Scientist: The target is an archaeal ferredoxin, a small iron-sulfur protein that carries electrons. The site combines loops with parts of a helix and strands, and the binder is a nanobody, numbered sequentially along its chain.

The target sequence is: MADENQITQTVNEQSQQSSKKYKIEHDRPNCIGCAACAAVAPDFWTMHEDGKSDIVGCKTRDDEWEELDIEEKNYQVNKEAADSCPVNVIHITNKETGEKII

The starting nanobody is: ELQLVESGGGLVQAGGSLTVSCAASGRSFSILFMGWSRQAPGKERELVAGINSLGILYYADTVKGRFTISRDNAKNTLYLQMNSLKPEDTAMYYCAAFASTGSRPFGWYWGQGTQVTVSG

Here is the predicted structure of the unmutated complex.
């Protein structure tokens, strides 16, 4: 019989992985400051004084891209923010499948 | 309601100039961004120029130095001055605005487009 401990650990790991299923990336250097993302998803996007947007709570990379792992429940509003970007600088990846959704 | 109406398109010789305009009209609207997108046959739409509520300008690399976007806030009118036109600039030019109305949250609004054709 597969160990009940191993099944339990696998379920816990998938549950934890499922809660952070998506990664948001923001090509901030190429952001044009249209404010669409901040209007659509104000809990996750804010406008900086330099006129570009920032992901709330993000990690900033050396190339000035921003990234944040999000729970599945926050996917829809951030997808709407990404869809609203006229220069497509907001990207979302499904971390389980590796699929680049946008 | 917000309506965007483009005008000023036409036929022009390569190397020539043309100005297109976009009049925004309606009740109870607030615009955060306006811009110009173009679409040639068989190609995807491309944002070529834009201006946000802070006055920050955007130009696509293919039009930098040749196109100038401006806005008359008193008239709610967006302009695109196109100089040194090339045959590859031939496209339908659409006005776009990211805006809200009194009855709707923020979203994108599009005009019906104005054709620009560059011969030569």
């Amino acid at each position: 019989m597969a160990d009940e401990n191993q099944i339990t650990q696998t379920v816990n790991e998938q549950s934890q992985q499922s809660s952070k299923k998506y990664k948001i990336e923001h090509d901030r250097p190429n952001c044009i400051g249209c404010a669409a993302c901040a209007a659509v998803a104000p809990d996750f996007w804010t406008m900086h004084e330099d006129g570009k947007s920032d992901i709330v709570g993000c990690k900033t990379r050396d190339d000035e891209w921003e990234e944040l792992d999000i729970e599945e429940k926050n996917y829809q509003v951030n997808k709407e923010a990404a869809d609203s970007c006229p220069v497509n600088v907001i990207h979302i990846t499904n971390k389980e499948t590796g699929e680049k959704i946008i | 309601e917000l309506q965007l109406v483009e005008s000023g398109g036409g036929l022009v010789q390569a190397g020539g100039s043309l100005t297109v305009s976009c009049a925004a009209s309606g009740r109870s609207f607030s615009i955060l961004f306006m811009g110009w997108s173009r679409q040639a046959p068989g190609k995807e739409r491309e944002l070529v120029a834009g201006i946000n509520s802070l006055g920050i300008l955007y130009y696509a690399d293919t039009v930098k130095g040749r196109f100038t976007i401006s806005r008359d806030n008193a008239k709610n009118t967006l302009y695109l001055q196109m100089n040194s036109l090339k045959p590859e600039d031939t496209a339908m030019y659409y006005c776009a605005a990211f805006a809200s109305t009194g009855s709707r949250p923020f979203g994108w609004y599009w005009g019906q487009g104005t054709q620009v054709t560059v011969s030569g």

Colleague: The structures and binding effects here, however believable, are computed rather than measured. At the start, the binder's Phe33, Leu47 and Tyr58 cover a nonpolar patch formed by target Ile32, Cys34, Pro86 and Val87. Its Phe98 and Phe106 meet the helix, while its Asn52 and Trp108 hydrogen-bond to the target backbone.

Scientist: What does the mutant F29S/F106Y do?

Colleague: It is predicted to strengthen binding and becomes the running best. Binder position 29 has no lasting contact either way, and Tyr106 in CDR3 rests against target Ala39 as phenylalanine does. The contacts don't explain the gain or single out either swap.

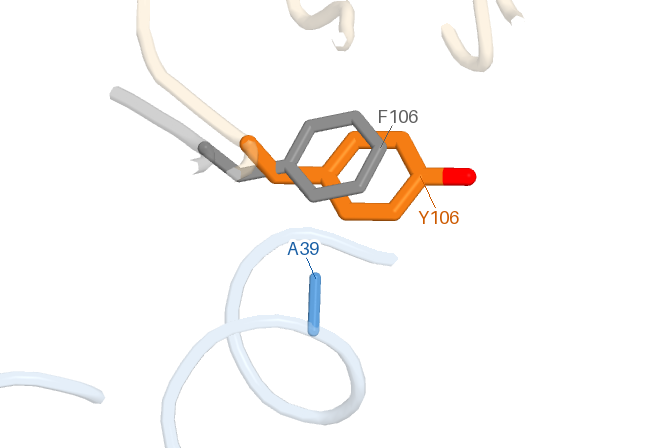
F106Y beside target Ala39, with the old side chain gray, the new one orange and the target's residues blue. In every panel, a dashed line is a polar contact in that particular model; the text goes by what most predictions agree on, which may be fewer bonds.

Scientist: Building on that, what about S28F/L57I/G102E?

Colleague: Predicted binding is about the same, so these swaps are left behind. The positions, one in each CDR, make no steady contact with the target before or after.

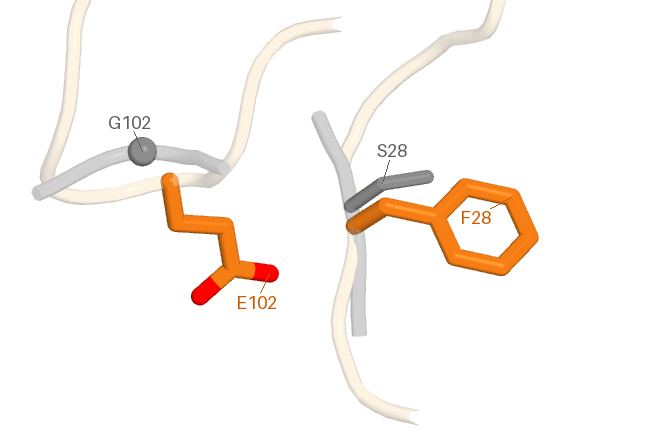
S28F and G102E, with the old binder laid onto the new pose and no target residue near enough to draw.

Scientist: And Y58H/Y106F?

Colleague: It leaves predicted binding essentially unchanged, and the running best stands. In CDR2, the smaller His58 keeps target Ile32 but loses Val87, while either ring at binder position 106 meets target Ala39.

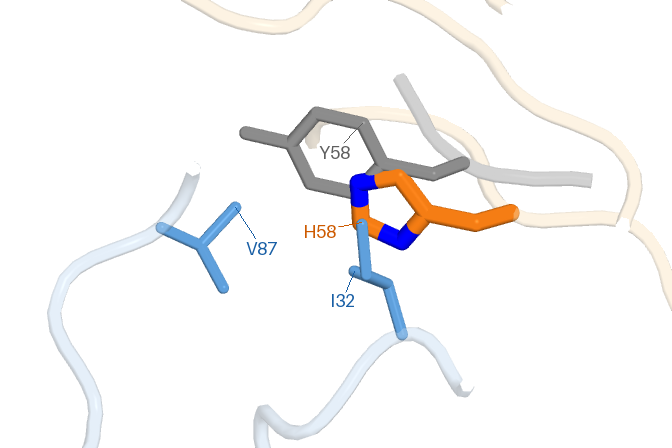
Y58H with target Ile32 and Val87.

Scientist: How does I56T/F98Y fare?

Colleague: It is predicted to weaken binding greatly. Beforehand, binder Ile56 only grazes target Asp50 and Gly51, while Phe98 in CDR3 lies against the target helix at Ala36 and Ala39. A hydroxyl may suit those alanines poorly, but the mutant cannot be placed reliably, and either swap could be responsible.

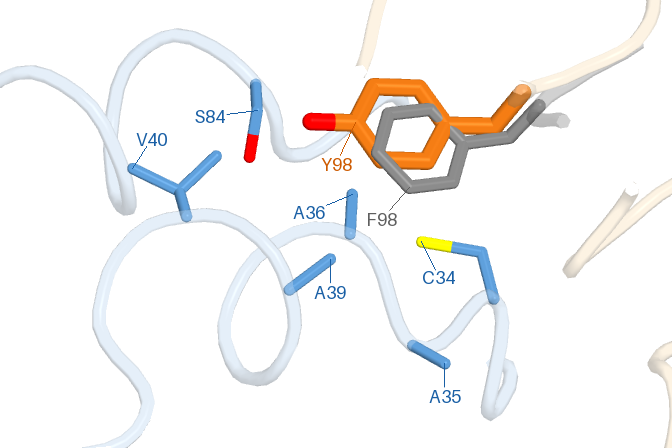
F98Y near target Ala35, Ala36 and Ala39.

Scientist: What happens with L32I/F33I/F98Y?

Colleague: Binding is predicted to weaken sharply. In the running best's CDR1, Leu32 touches target Ala35, and Phe33 covers target Ile32 and Cys34. Isoleucine branches near the backbone and might fit differently, but there is no dependable pose, and F98Y confounds the result.

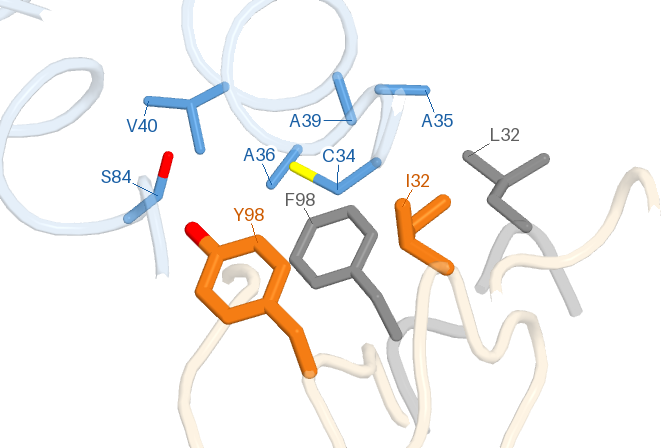
F98Y and L32I around target Cys34, Ala35, Ala36 and Ala39.

Scientist: And F33L/I56T/F98L?

Colleague: This too is predicted to weaken binding greatly. Leucines replace the binder's rings over the target's Ile32 loop and helix alanines. Being nonpolar may not suffice without the matching shape, though the new contacts are uncertain and I56T may contribute.

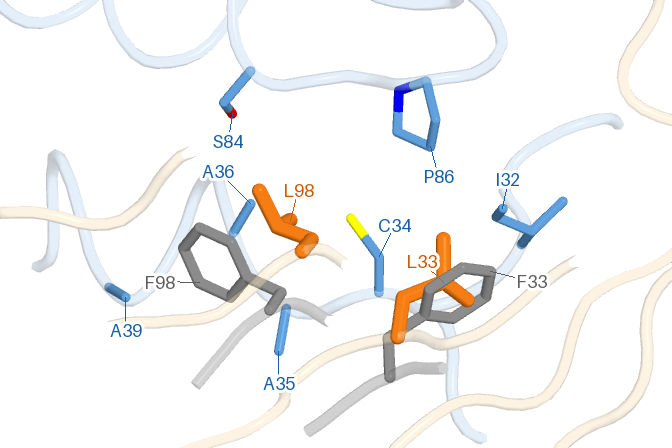
F98L and F33L with target Ile32, Cys34, Ala36 and Ala39.

Scientist: What does S53R do alone?

Colleague: It is predicted to strengthen binding greatly, and it joins the running best. Neither serine nor arginine at this CDR2 position holds a steady target contact, but neighbouring Asn52 moves its hydrogen bond from the backbone of target Gly33 to that of Ile32. The positive charge might also complement the target's acidic Glu49 and Asp50, although no salt bridge appears.

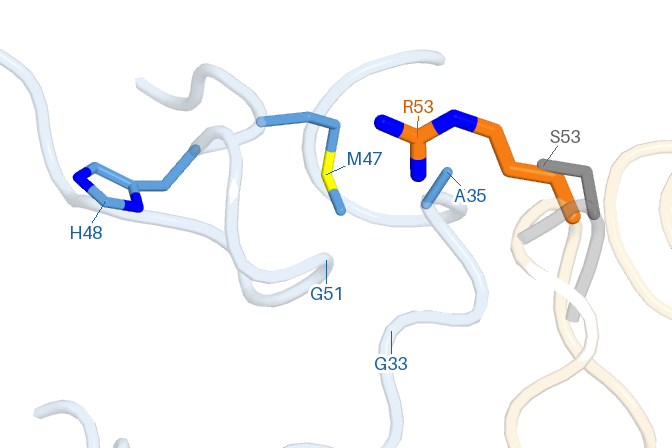
S53R with target Gly33, Ala35, Met47, His48 and Gly51.

Scientist: With Arg53 in the binder, how about W108M?

Colleague: That swap is predicted to weaken binding severely. The binder's Trp108 spans target Cys34, Ala36 and Pro86 and hydrogen-bonds to the Ser84 backbone. Methionine has neither the broad ring nor its NH donor, which may be why no convincing pose emerges here.

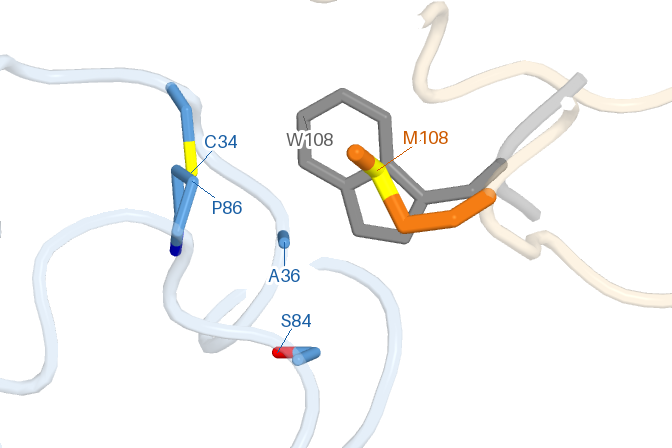
W108M with target Cys34, Ala36, Ser84 and Pro86.

Scientist: And F98T?

Colleague: Binding is predicted to weaken greatly. Binder Thr98 trades packing against target Ala36 and Ala39 for a hydrogen bond to the Cys34 backbone. Binder Leu54 gains target Asp50, and binder Tyr106 gains target Ala38 and Met47. However, Trp108 lets go of target Ser84 and Pro86, and the losses apparently dominate.

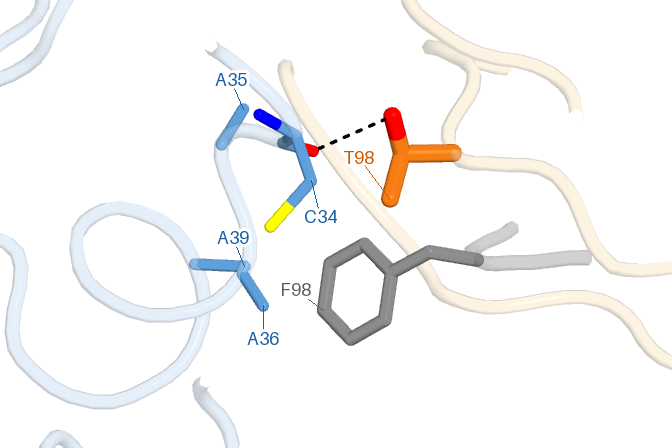
F98T with target Cys34, Ala35, Ala36 and Ala39.

Scientist: What comes of R53Q/F98Y?

Colleague: The pair is predicted to weaken binding markedly. Binder Tyr98 keeps target Ala36 but loses Ala39. Binder Gln53 lacks the charge and gains no contact, and the Asn52 hydrogen bond returns to target Gly33. Either swap could carry the cost.

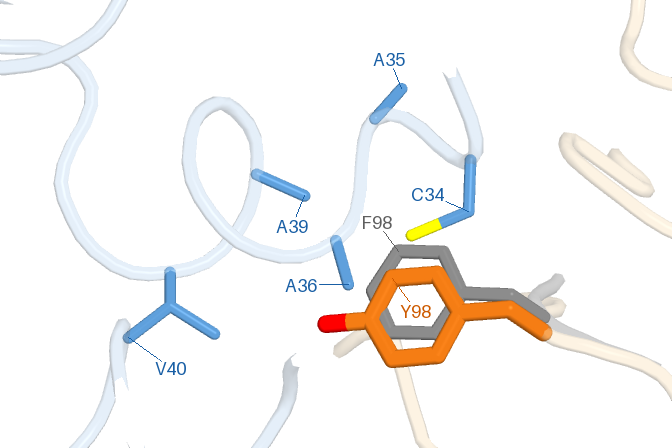
F98Y beside target Cys34, Ala36 and Ala39.

Scientist: How about L57P/W108M?

Colleague: It is predicted to weaken binding greatly. Binder position 57 stays out of contact, and Met108 keeps none of tryptophan's hold on the target, which is the likelier cause given W108M alone.

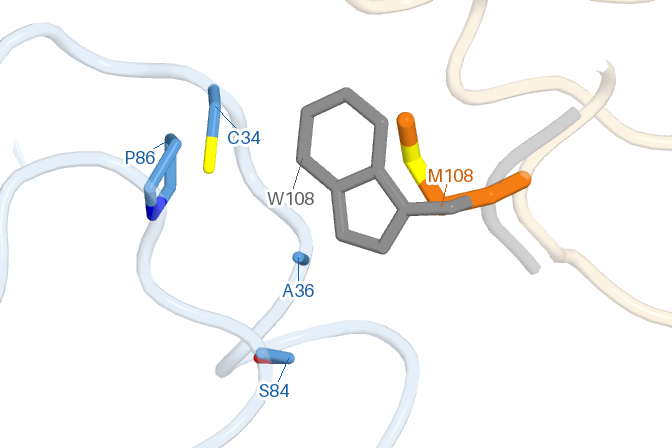
W108M near target Cys34, Ala36, Ser84 and Pro86.

Scientist: And L54Y?

Colleague: Here binding is predicted to weaken drastically. Leu54 in CDR2 only brushes target Glu49, Asp50 and Gly51. A bulky ring may not fit beside that turn, but without a trustworthy pose this is conjecture.

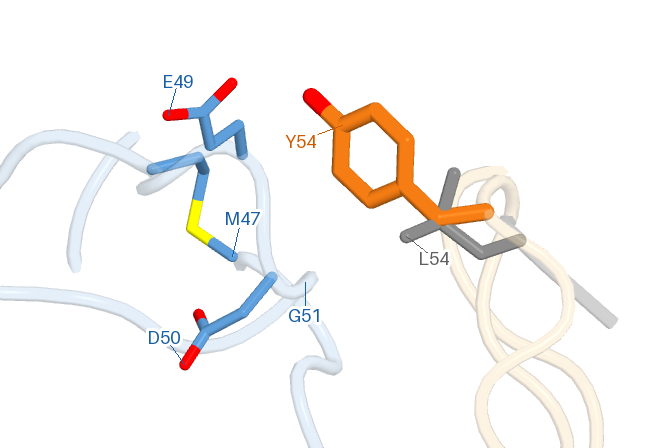
L54Y with target Met47, Glu49, Asp50 and Gly51.

Scientist: What about N52S/W108V?

Colleague: This mutant is predicted to weaken binding greatly, and its placement is uncertain. Both side chains shrink. Serine may fall short of asparagine's hydrogen bond to target Ile32, and valine is unlikely to span target Cys34, Ala36 and Pro86.

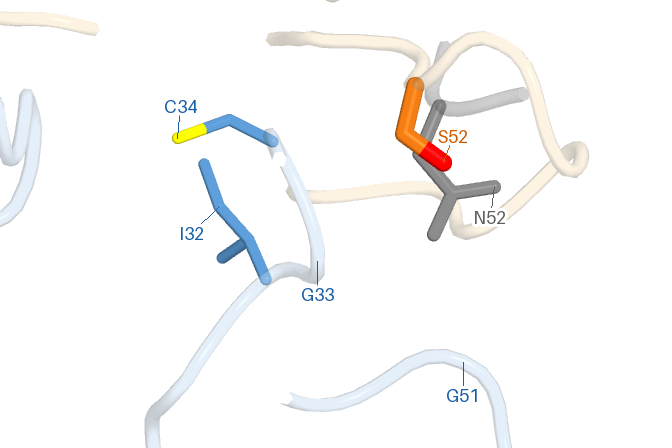
N52S with target Ile32, Gly33, Cys34 and Gly51.

Scientist: And S30T/G102E/W108M?

Colleague: Again binding is predicted to weaken sharply, with no reliable pose. Binder Ser30 and Gly102 have no steady contacts to lose, so removing the tryptophan could be explanation enough.

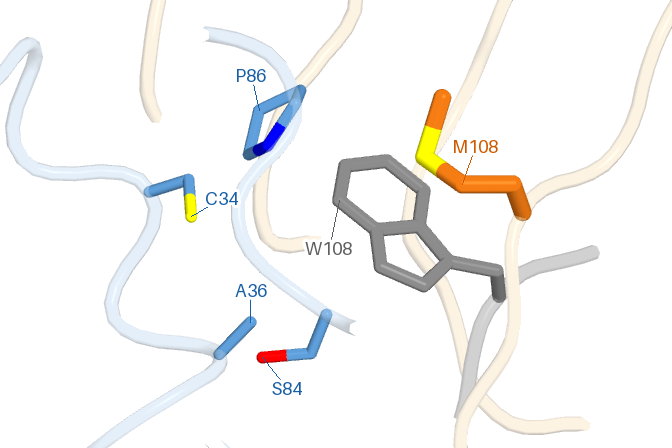
W108M beside target Cys34, Ala36, Ser84 and Pro86.

Scientist: What does L57P/F98T/W108M do?

Colleague: It is predicted to strengthen binding and becomes the running best, although F98T and L57P/W108M each fare far worse separately. Binder Thr98 hydrogen-bonds to the backbone of target Cys34 and touches Ala35. Binder Met108 gives up tryptophan's contacts with target Cys34, Ser84 and Pro86 and settles on Ala36 and Ala39, the surface Phe98 vacates. The small threonine plausibly makes room for flexible methionine to cover the helix.

Elsewhere, binder Phe33, Arg53 and Leu54 pick up target Gly33, Gly51 and Asp50 respectively, while Asn52 loses its hydrogen bond to target Ile32. Binder Pro57 makes no steady contact, and its role is unresolved.

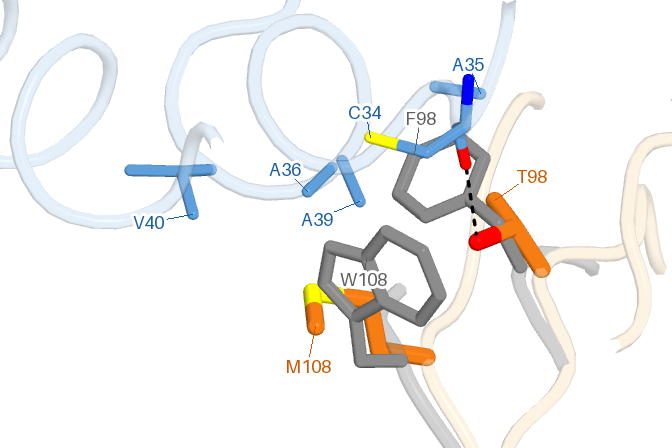
W108M and F98T with target Cys34, Ala35, Ala36 and Ala39, the old binder laid onto the new pose.

Scientist: From there, how does R53T/L54K/T98W fare?

Colleague: It is predicted to weaken binding greatly and is not kept. It replaces the side chains touching target Gly51 and Asp50, along with the threonine bonded to target Cys34. Tryptophan might crowd binder Met108, but the pose is too uncertain to tell.

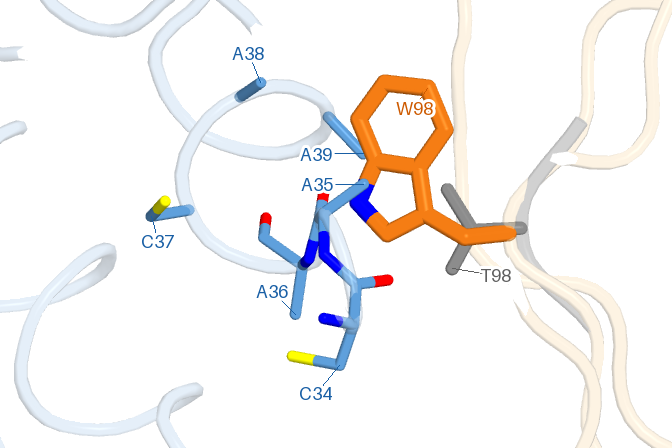
T98W near target Cys34 through Ala39, with the mutant laid onto the earlier design's pose.

Scientist: And S30T/L32Y?

Colleague: These swaps are predicted to strengthen binding, and both are kept. Binder Tyr32 retains leucine's contact with target Ala35 and also reaches Met47, whose sulfur-bearing side chain suits an aromatic partner. Binder position 30 stays out of contact, so the ring is the likelier contributor, though it is not tested alone.

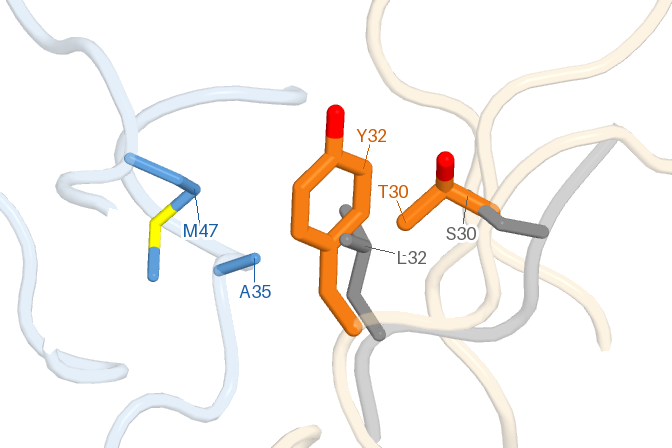
L32Y and S30T with target Ala35 and Met47.

Scientist: Which design is best overall?

Colleague: That one, carrying F29S/S30T/L32Y/S53R/L57P/F98T/F106Y/W108M. Together these swaps are predicted to strengthen binding greatly over the start, with a confidently modelled interface. Its sequence is: ELQLVESGGGLVQAGGSLTVSCAASGRSSTIYFMGWSRQAPGKERELVAGINRLGIPYYADTVKGRFTISRDNAKNTLYLQMNSLKPEDTAMYYCAATASTGSRPYGMYWGQGTQVTVSG

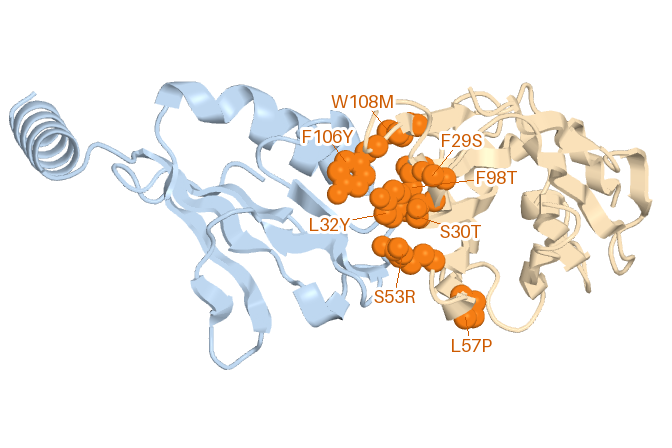
The whole final complex, with the target pale blue, the binder pale orange and side chains that differ from the start as orange spheres.

Scientist: So what does this target want from a binder?

Colleague: The predictions favor nonpolar cover for its loops: binder Phe33 over target Ile32 through Cys34, Tyr58 on target Ile32 and Val87, and framework Leu47 on target Pro86. They favor tyrosines at binder positions 32 and 106, both reaching target Met47. In the final model, Tyr106 also lies against target Ala38 and Ala39 and hydrogen-bonds to Thr46 and the Met47 backbone. Beside the acidic turn, they favor binder Arg53 and Leu54, and disfavor tyrosine at 54.

Binder positions 98 and 108 are best chosen together, so that the target's helix alanines stay covered: either phenylalanine with tryptophan, or threonine with methionine, which does better in the presence of Pro57. What the predictions warn against is changing one partner without the other.